# Reshaping a minibinder against a MaoC-like protein

The target is a MaoC-like domain-containing protein from the Parcubacteria group, possibly one domain of it: MNTSWEWAKEFPPASEEAIRGFAASIGDNNPIHHDNIAAINGGLRKIVAPGLMVMGFLSAAIAEEIPGVMISEINRLQFKRPLYPGVSPTVLCAREHEHGRLVQLRFEIRDNGEGVIARGSCTLVLPPESS

The starting design is a helical minibinder of 75 residues: MIFSAEEVLIIFLNFLAKGNFRDFIKLSPEEKKKAFIEPLKKYAEYSDDKDDPKSEEEFKKVLGEVAARFSELFI

The two are predicted to dock like this:
Amino acid sequence: MNTSWEWAKEFPPASEEAIRGFAASIGDNNPIHHDNIAAINGGLRKIVAPGLMVMGFLSAAIAEEIPGVMISEINRLQFKRPLYPGVSPTVLCAREHEHGRLVQLRFEIRDNGEGVIARGSCTLVLPPESS
Amino acid sequence: MIFSAEEVLIIFLNFLAKGNFRDFIKLSPEEKKKAFIEPLKKYAEYSDDKDDPKSEEEFKKVLGEVAARFSELFI
């Protein structure tokens, strides 16, 4: 099977302040998103982005490529590596199946194009053609 | 309102997709809570269950459960 990607979107790195603020705003009080000492005691280099923040990059990438799209389902999702502050995530996507306005989309979110932070598949509902 | 964790995730991802992600991370925590809760209330009005969330605490509790699930997947 060919593992090539149809499109890729690179995002600027998130700061520690952005990670803490995002975690606080969604009520995620896990210390690994807030306190570097707690993160180090847990085996990490420093605080890491919440999983929902990582998925926010996916939603932004999809919307930029397909304006008007709706995400109807996340079919598969695996988190492989943390997203650290200062790392530029790259979202990679490829269409697997289409049926009418439904599209199965395979994705990966990588750090600097090397390591997989998250991977999975989702179902998109494309906007209708012009009326 | 009887949103599952997956439903809250999907609503949240579509909210972020509408260009709110960049502005959302710049807001204060209180501003972020308001910006997040108001769009979710509007999505709830279009669900089969027309019960609006009774409070911001109800939305935050459900979203916090989703966030905790994803945090477990990192470590």

The site on the target includes one helix carrying Phe22, Ser25 and Ile26, another running from Gly51 past Ser59, and strand residues between Met70 and Phe79. Asp28 and His33 add a polar patch. All structures and outcomes here are computed, not measured in experiments.

Each trial makes substitutions in the binder and is compared with the parent sequence, meaning the best design so far.

## Trial 1: Ile10Leu, Ile25Leu and Ser71Asp

What happens when two isoleucines become leucines and helix 4 gains an acid?

Result: The combination is predicted to be neutral, and the parent sequence stays. Leu10 extends its reach to target Ile74, while Leu25 leaves target Phe22 and only grazes Met53. Ser71 hydrogen-bonds to target Asp28 and His33; Asp71 bonds to Asn30 and His33 but sits near the like charge of Asp28. Gains and losses may cancel.

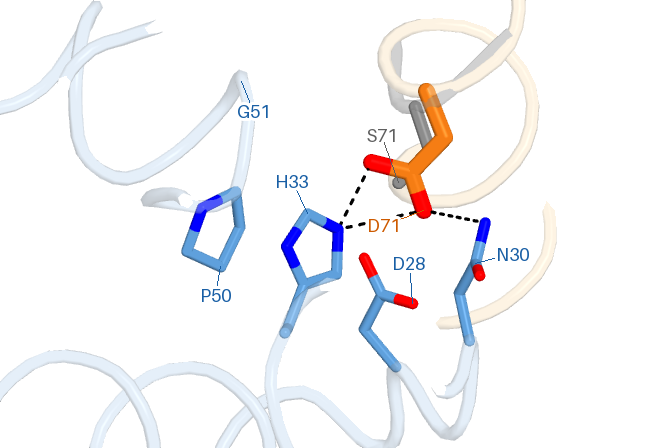
Ser71Asp beside target Asp28, Asn30 and His33, with the old side chain gray, the new one orange and target residues blue. Here and below, any dashes link polar atoms that lie close in one sampled model; a bond that most other predictions lack is treated as absent in the text.

## Trial 2: Phe12Lys, Leu63Gln and Phe70Pro

How does the binder respond to lysine in helix 1, with glutamine and proline in helix 4?

Result: Computed binding goes down, and the variant is dropped. It has no reliable pose, so only the old contacts offer clues. Binder Phe12, Leu63 and Phe70 together cover target Phe22, Ile26, Leu52 and Phe79. Polar side chains probably suit this greasy surface poorly, and proline may distort the helix.

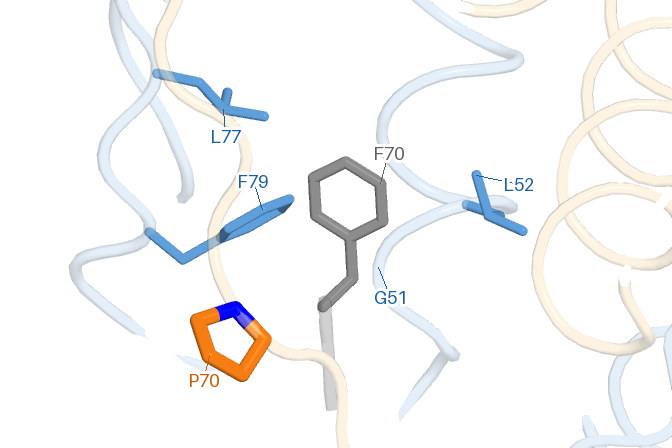
Phe70Pro laid onto the parent's pose, near target Leu52, Leu77 and Phe79.

## Trial 3: Lys33Asn, Leu63Glu and Leu73Phe

What about asparagine in helix 3, with an acid and an aromatic ring in helix 4?

Result: These substitutions are predicted to be deleterious and are not kept. Again the binder cannot be placed confidently. In the parent sequence, Lys33 brushes target Ser25, Leu63 rests on Ile26, and Leu73 meets Phe79. A charge against Ile26 is a plausible cost, though no substitution is tested alone.

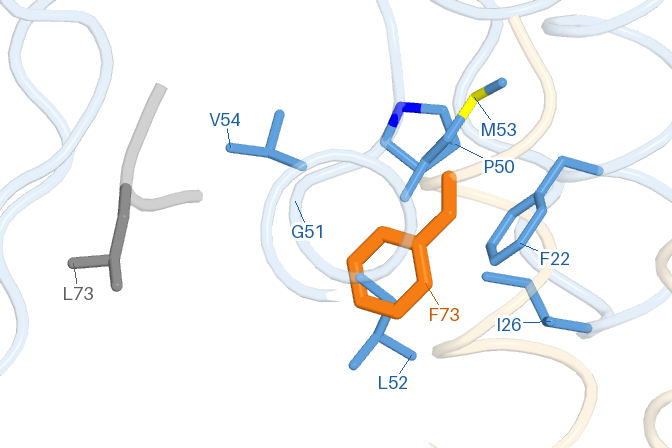
Leu73Phe laid onto the parent's pose, with target Phe22, Ile26 and Leu52.

## Trial 4: Ile25Leu, Lys32Gln and Phe70Ile

How does leucine in helix 2 fare alongside a neutral amide and a smaller hydrophobic residue?

Result: The modelled interface improves, giving a new parent sequence. Ile25 reaches only target Phe22, whereas Leu25 also meets Met53 and Phe57. Gln32 forms a hydrogen bond to target Ser25 that lysine lacks. These gains may outweigh the narrower footprint of Ile70, which holds target Leu52 and Phe79 but gives up Gly51 and Leu77.

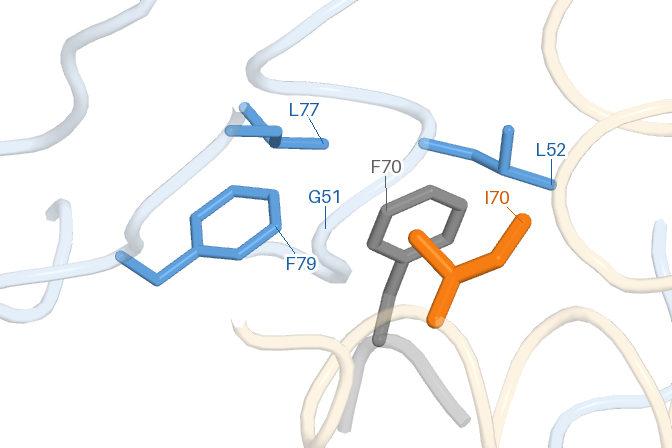
Phe70Ile with target Gly51, Leu52, Leu77 and Phe79.

## Trial 5: Leu9Phe, Ser71Asp and Leu73Met

What follows from a ring in helix 1, plus aspartate and methionine in helix 4?

Result: The set is predicted to strengthen binding and is carried forward. Phe9 retains leucine's contacts with target Met55 and Ile74 and adds Leu52. Met73 settles against target Leu77, which Leu73 only skims. Asp71 restores a hydrogen bond to target His33 that Ser71 has lost, despite nearby Asp28. Fuller hydrophobic packing may help, but the credit cannot be divided.

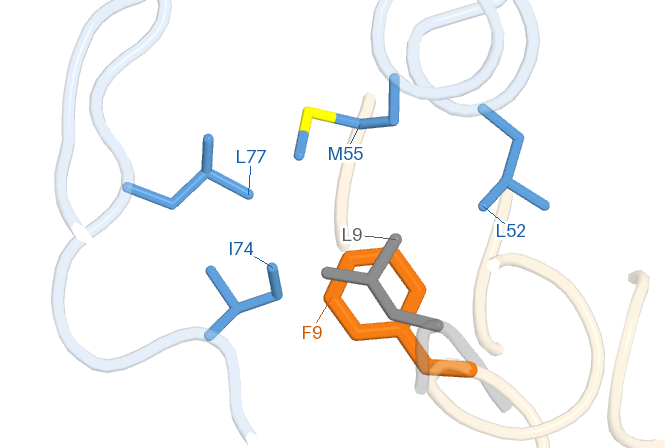
Leu9Phe among target Leu52, Met55, Ile74 and Leu77.

## Trial 6: Leu16Phe, Lys18Leu and Asp71Glu

What do a more hydrophobic helix 1 and a longer acid in helix 4 do?

Result: The change is computed to be unfavorable and is set aside. Phe16 adds target Leu52 to leucine's Phe22 and Gly56, and Glu71 adds a hydrogen bond to target Asn30 while remaining near Asp28. Neither residue at binder position 18 steadily touches the target. However, binder Phe12 loses target Ile26 and binder Leu63 loses Leu52, so the additions may disturb neighboring packing.

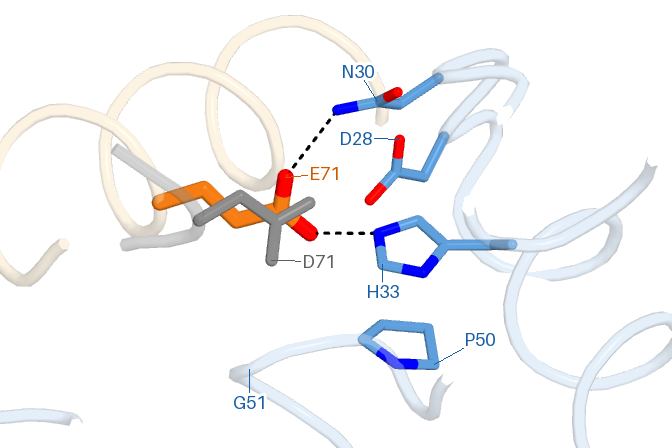
Asp71Glu beside target Asp28, Asn30 and His33.

## Trial 7: Phe9Ala, Leu16Met and Arg22Thr

Where do two shorter side chains and a methionine, in helices 1 and 2, take the design?

Result: The modelled interface deteriorates, so the parent sequence stands. Ala9 loses target Met55 and Ile74 and scarcely reaches Leu52. Met16 loses target Phe22. Thr22 makes no steady contact, whereas Arg22 touches target Phe11, bonds to the Glu10 backbone and pairs with Glu64. Thinner packing at all three positions is a likely explanation.

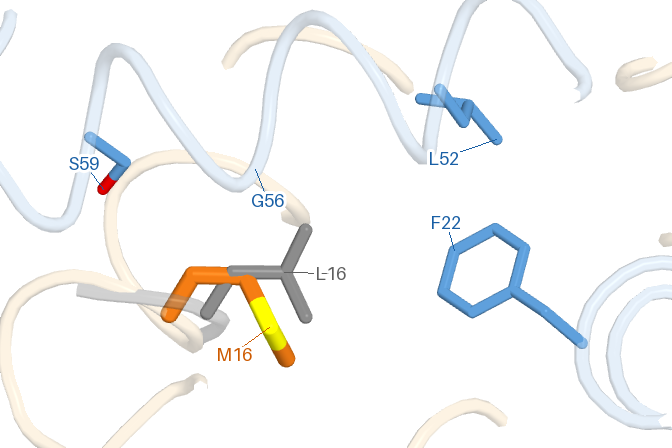
Leu16Met with target Phe22, Leu52, Gly56 and Ser59.

## Trial 8: Phe12Tyr, Leu16Ile and Ala17Val

What is the effect of adding a hydroxyl and two beta-branched residues to helix 1?

Result: Computed binding goes down, and none is retained. Tyr12 gains a hydrogen bond to the backbone of target Leu52 but loses Ile26. Ile16 gives up steady contact with the target, and Val17 meets target Gly56 instead of Ser59. Branching close to the backbone may fit poorly where these helices meet.

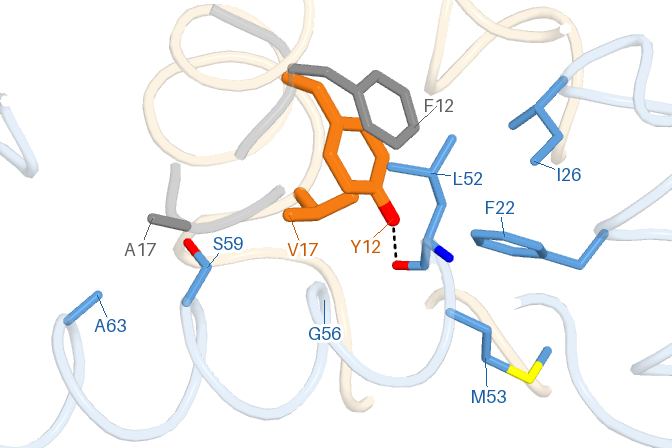
Phe12Tyr and Ala17Val with target Phe22, Ile26, Leu52, Gly56 and Ser59.

## Trial 9: Leu13Pro, Leu16Val and Leu25Ile

What if three leucines in helices 1 and 2 become proline, valine and isoleucine?

Result: This is predicted to weaken binding greatly and is discarded. No dependable pose emerges. Binder Leu13 normally lies against target Met55 and Ile74, with its backbone hydrogen-bonded to Ser59, so a helix-breaking proline is the leading suspect. The other substitutions may contribute, since Leu16 meets target Phe22 and Gly56, and Leu25 meets Met53 and Phe57.

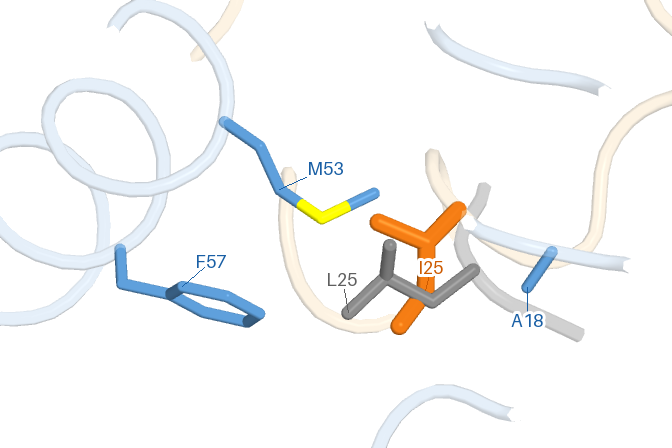
Leu25Ile laid onto the parent's pose, near target Ala18, Met53 and Phe57.

## Trial 10: Gly64Ala and Phe74Met

How does helix 4 respond to gaining a methyl group and losing a ring?

Result: The pair is predicted to be beneficial and enters the parent sequence. Ala64 rests against target Gly27, replacing glycine's backbone hydrogen bond with Ile26, and binder Ala67 regains Ile26. Met74 keeps target Phe79 but releases Arg81. Alanine favors helices more than glycine does, which may help, though the two effects are not separated.

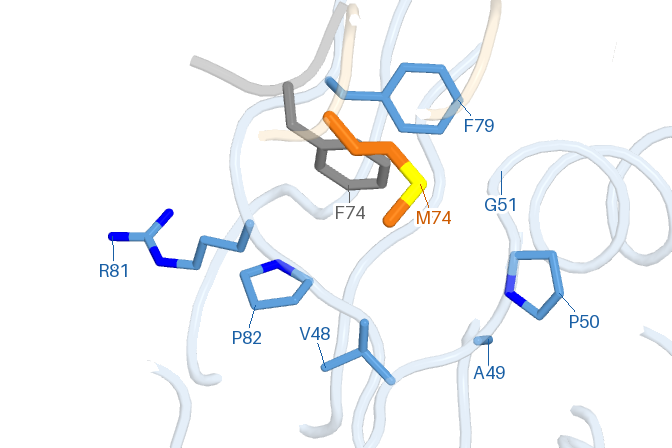
Phe74Met near target Phe79, Arg81 and Pro82.

## Trial 11: Asn14Phe

What comes of exchanging an amide for an aromatic ring in helix 1?

Result: Computed binding goes down sharply, and Asn14 stays. Asparagine hydrogen-bonds to the backbone of target Ile71; phenylalanine cannot, and leans on Met70 instead. Binder Ile10 also loses target Ile71, and Leu13 loses its backbone bond to target Ser59. The amide appears to position this whole stretch of helix.

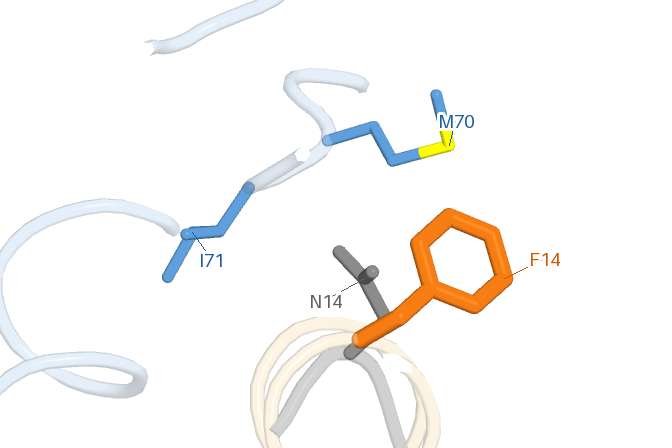
Asn14Phe beside target Met70 and Ile71.

## Trial 12: Arg22Leu

What happens when a charged residue in helix 2 turns hydrophobic?

Result: The substitution is computed to be favorable and is adopted. Arginine's salt bridge with target Glu64 and hydrogen bond to the Glu10 backbone disappear, while Leu22 lies against target Phe11 and Pro12. Nearby, binder Leu25 regains target Phe22, although binder Phe21 loses Phe22 and Met53. Hydrophobic cover seems worth more here than the polar bonds, and the threonine of trial 7 may be too short to provide it.

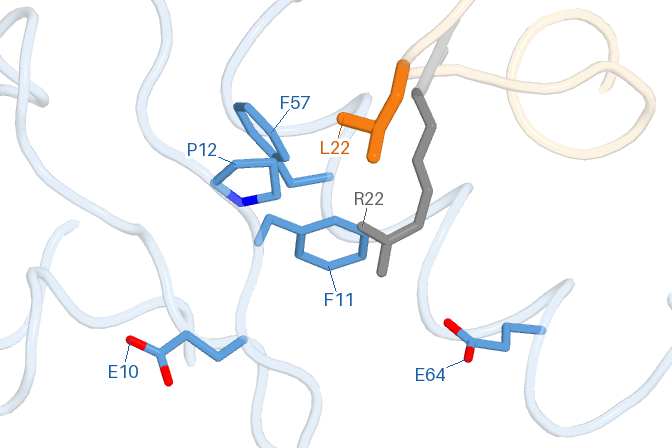
Arg22Leu with target Glu10, Phe11, Pro12 and Glu64.

## Trial 13: Leu16Met and Val66Leu

What do longer hydrophobic side chains in helices 1 and 4 bring?

Result: Together they are predicted to be deleterious, and the parent sequence is unchanged. Met16 meets target Phe22 and Gly56, where Leu16 now makes only glancing contacts. Leu66 touches target Leu52, just as valine does. Elsewhere, binder Leu22, Pro29 and Lys33 lose target Pro12, Ala24 and Ser25 respectively, suggesting a shift in how the binder sits.

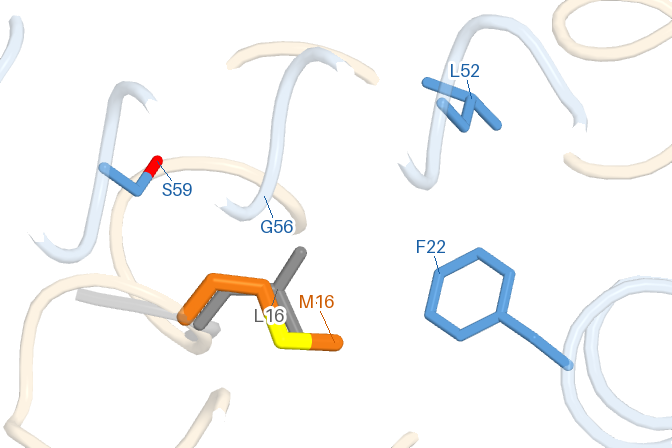
Leu16Met near target Phe22, Leu52, Gly56 and Ser59.

## Trial 14: Ala17Lys

How does a long, charged side chain compare with alanine in helix 1?

Result: Lysine is predicted to weaken binding, so alanine remains. Ala17 touches only target Ser59. Lys17 also reaches Ile62, Ala63 and Ile71 and bonds to the Val69 backbone, while binder Phe36 loses target Ile26. The richer contacts do not explain the outcome, though placing a charge among nonpolar residues may be costly.

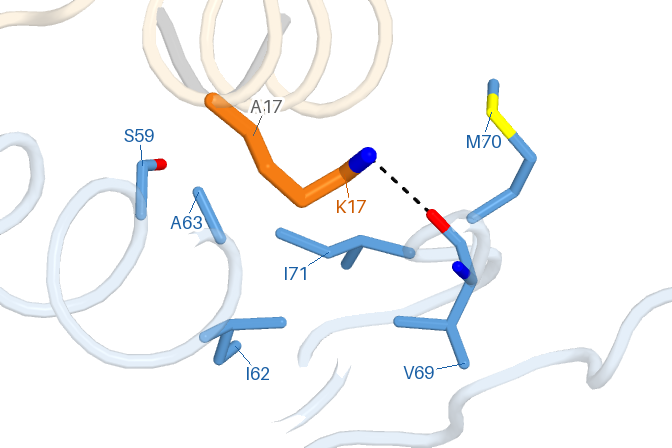
Ala17Lys with target Ser59, Ile62, Ala63, Val69 and Ile71.

## Trial 15: Leu16Met

What does this helix 1 methionine do by itself?

Result: The modelled interface deteriorates, and Leu16 is kept. Met16 again rests on target Phe22 and Gly56, more firmly than leucine. Yet binder Leu25 loses target Phe22, Pro29 loses target Ala24, and Gln32 loses its bond to target Ser25. The local gain may come at the expense of helices 2 and 3, and this substitution could account for trial 13 without Val66Leu.

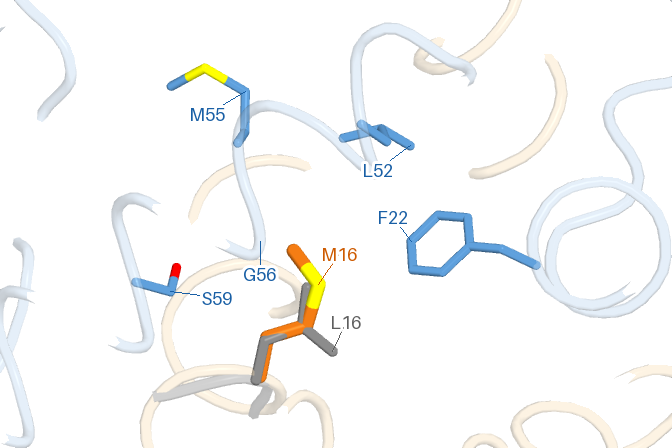
Leu16Met with target Phe22, Leu52, Met55, Gly56 and Ser59.

## Trial 16: Leu63Tyr

What changes when a helix 4 leucine becomes tyrosine?

Result: Computed binding goes down by a large margin, and the substitution is rejected. Leu63 sits against target Ile26, which Tyr63 hardly reaches, and binder Phe12 loses Ile26 too. Along with the glutamine and glutamate variants, this suggests that the position prefers a compact, nonpolar side chain.

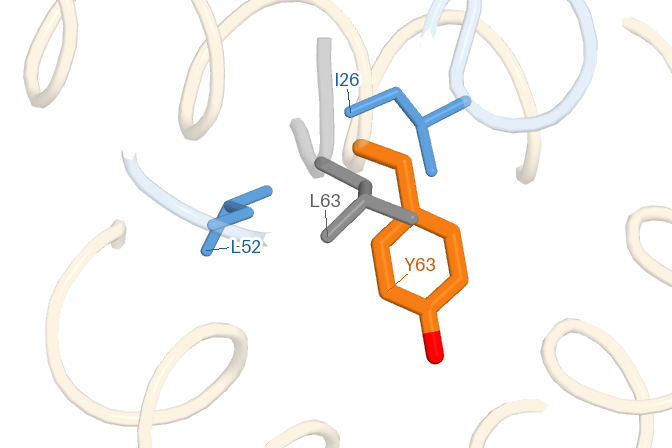
Leu63Tyr beside target Ile26 and Leu52.

## The resulting design

The best design overall comes from trial 12: MIFSAEEVFIIFLNFLAKGNFLDFLKLSPEEQKKAFIEPLKKYAEYSDDKDDPKSEEEFKKVLAEVAARIDEMMI

It carries Leu9Phe, Arg22Leu, Ile25Leu, Lys32Gln, Gly64Ala, Phe70Ile, Ser71Asp, Leu73Met and Phe74Met. Its interface is modelled with confidence, and its predicted binding is far better than that of the starting design.

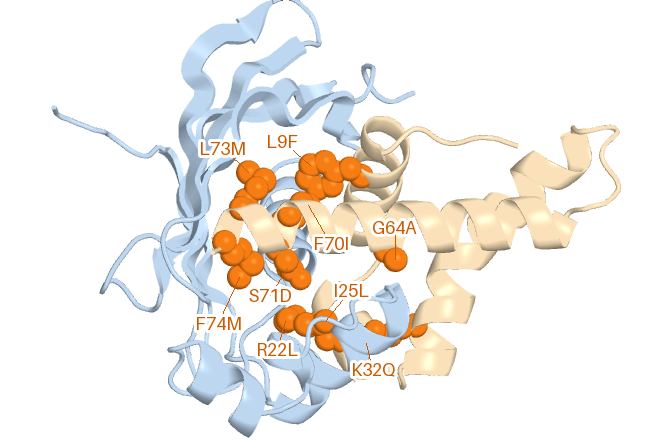
The final complex, with the target pale blue, the binder pale orange and side chains that differ from the start as orange spheres.

## What this target wants from a binder

The predictions favor broad hydrophobic cover. Binder Phe9 and Leu13 lie over target Met55 and Ile74, Phe12 and Leu63 over Ile26, Leu22 over Phe11 and Pro12, and Leu25 over Phe22 and Met53. Binder Ile70, Met73 and Met74 gather around target Phe79.

They also favor well-placed polar groups, above all binder Asn14 against the backbone of target Ile71. Binder Gln32 at target Ser25 and Asp71 at His33 belong to the favored design, though neither is tested alone.

On the binder, the predictions favor keeping leucine at position 16 and alanine at 17. They argue against an aromatic ring at 14, bulky or polar residues at 63 and, less directly, proline within the contacting helices. Extra contacts at one position can accompany worse predicted binding, so each substitution needs judging across the whole interface.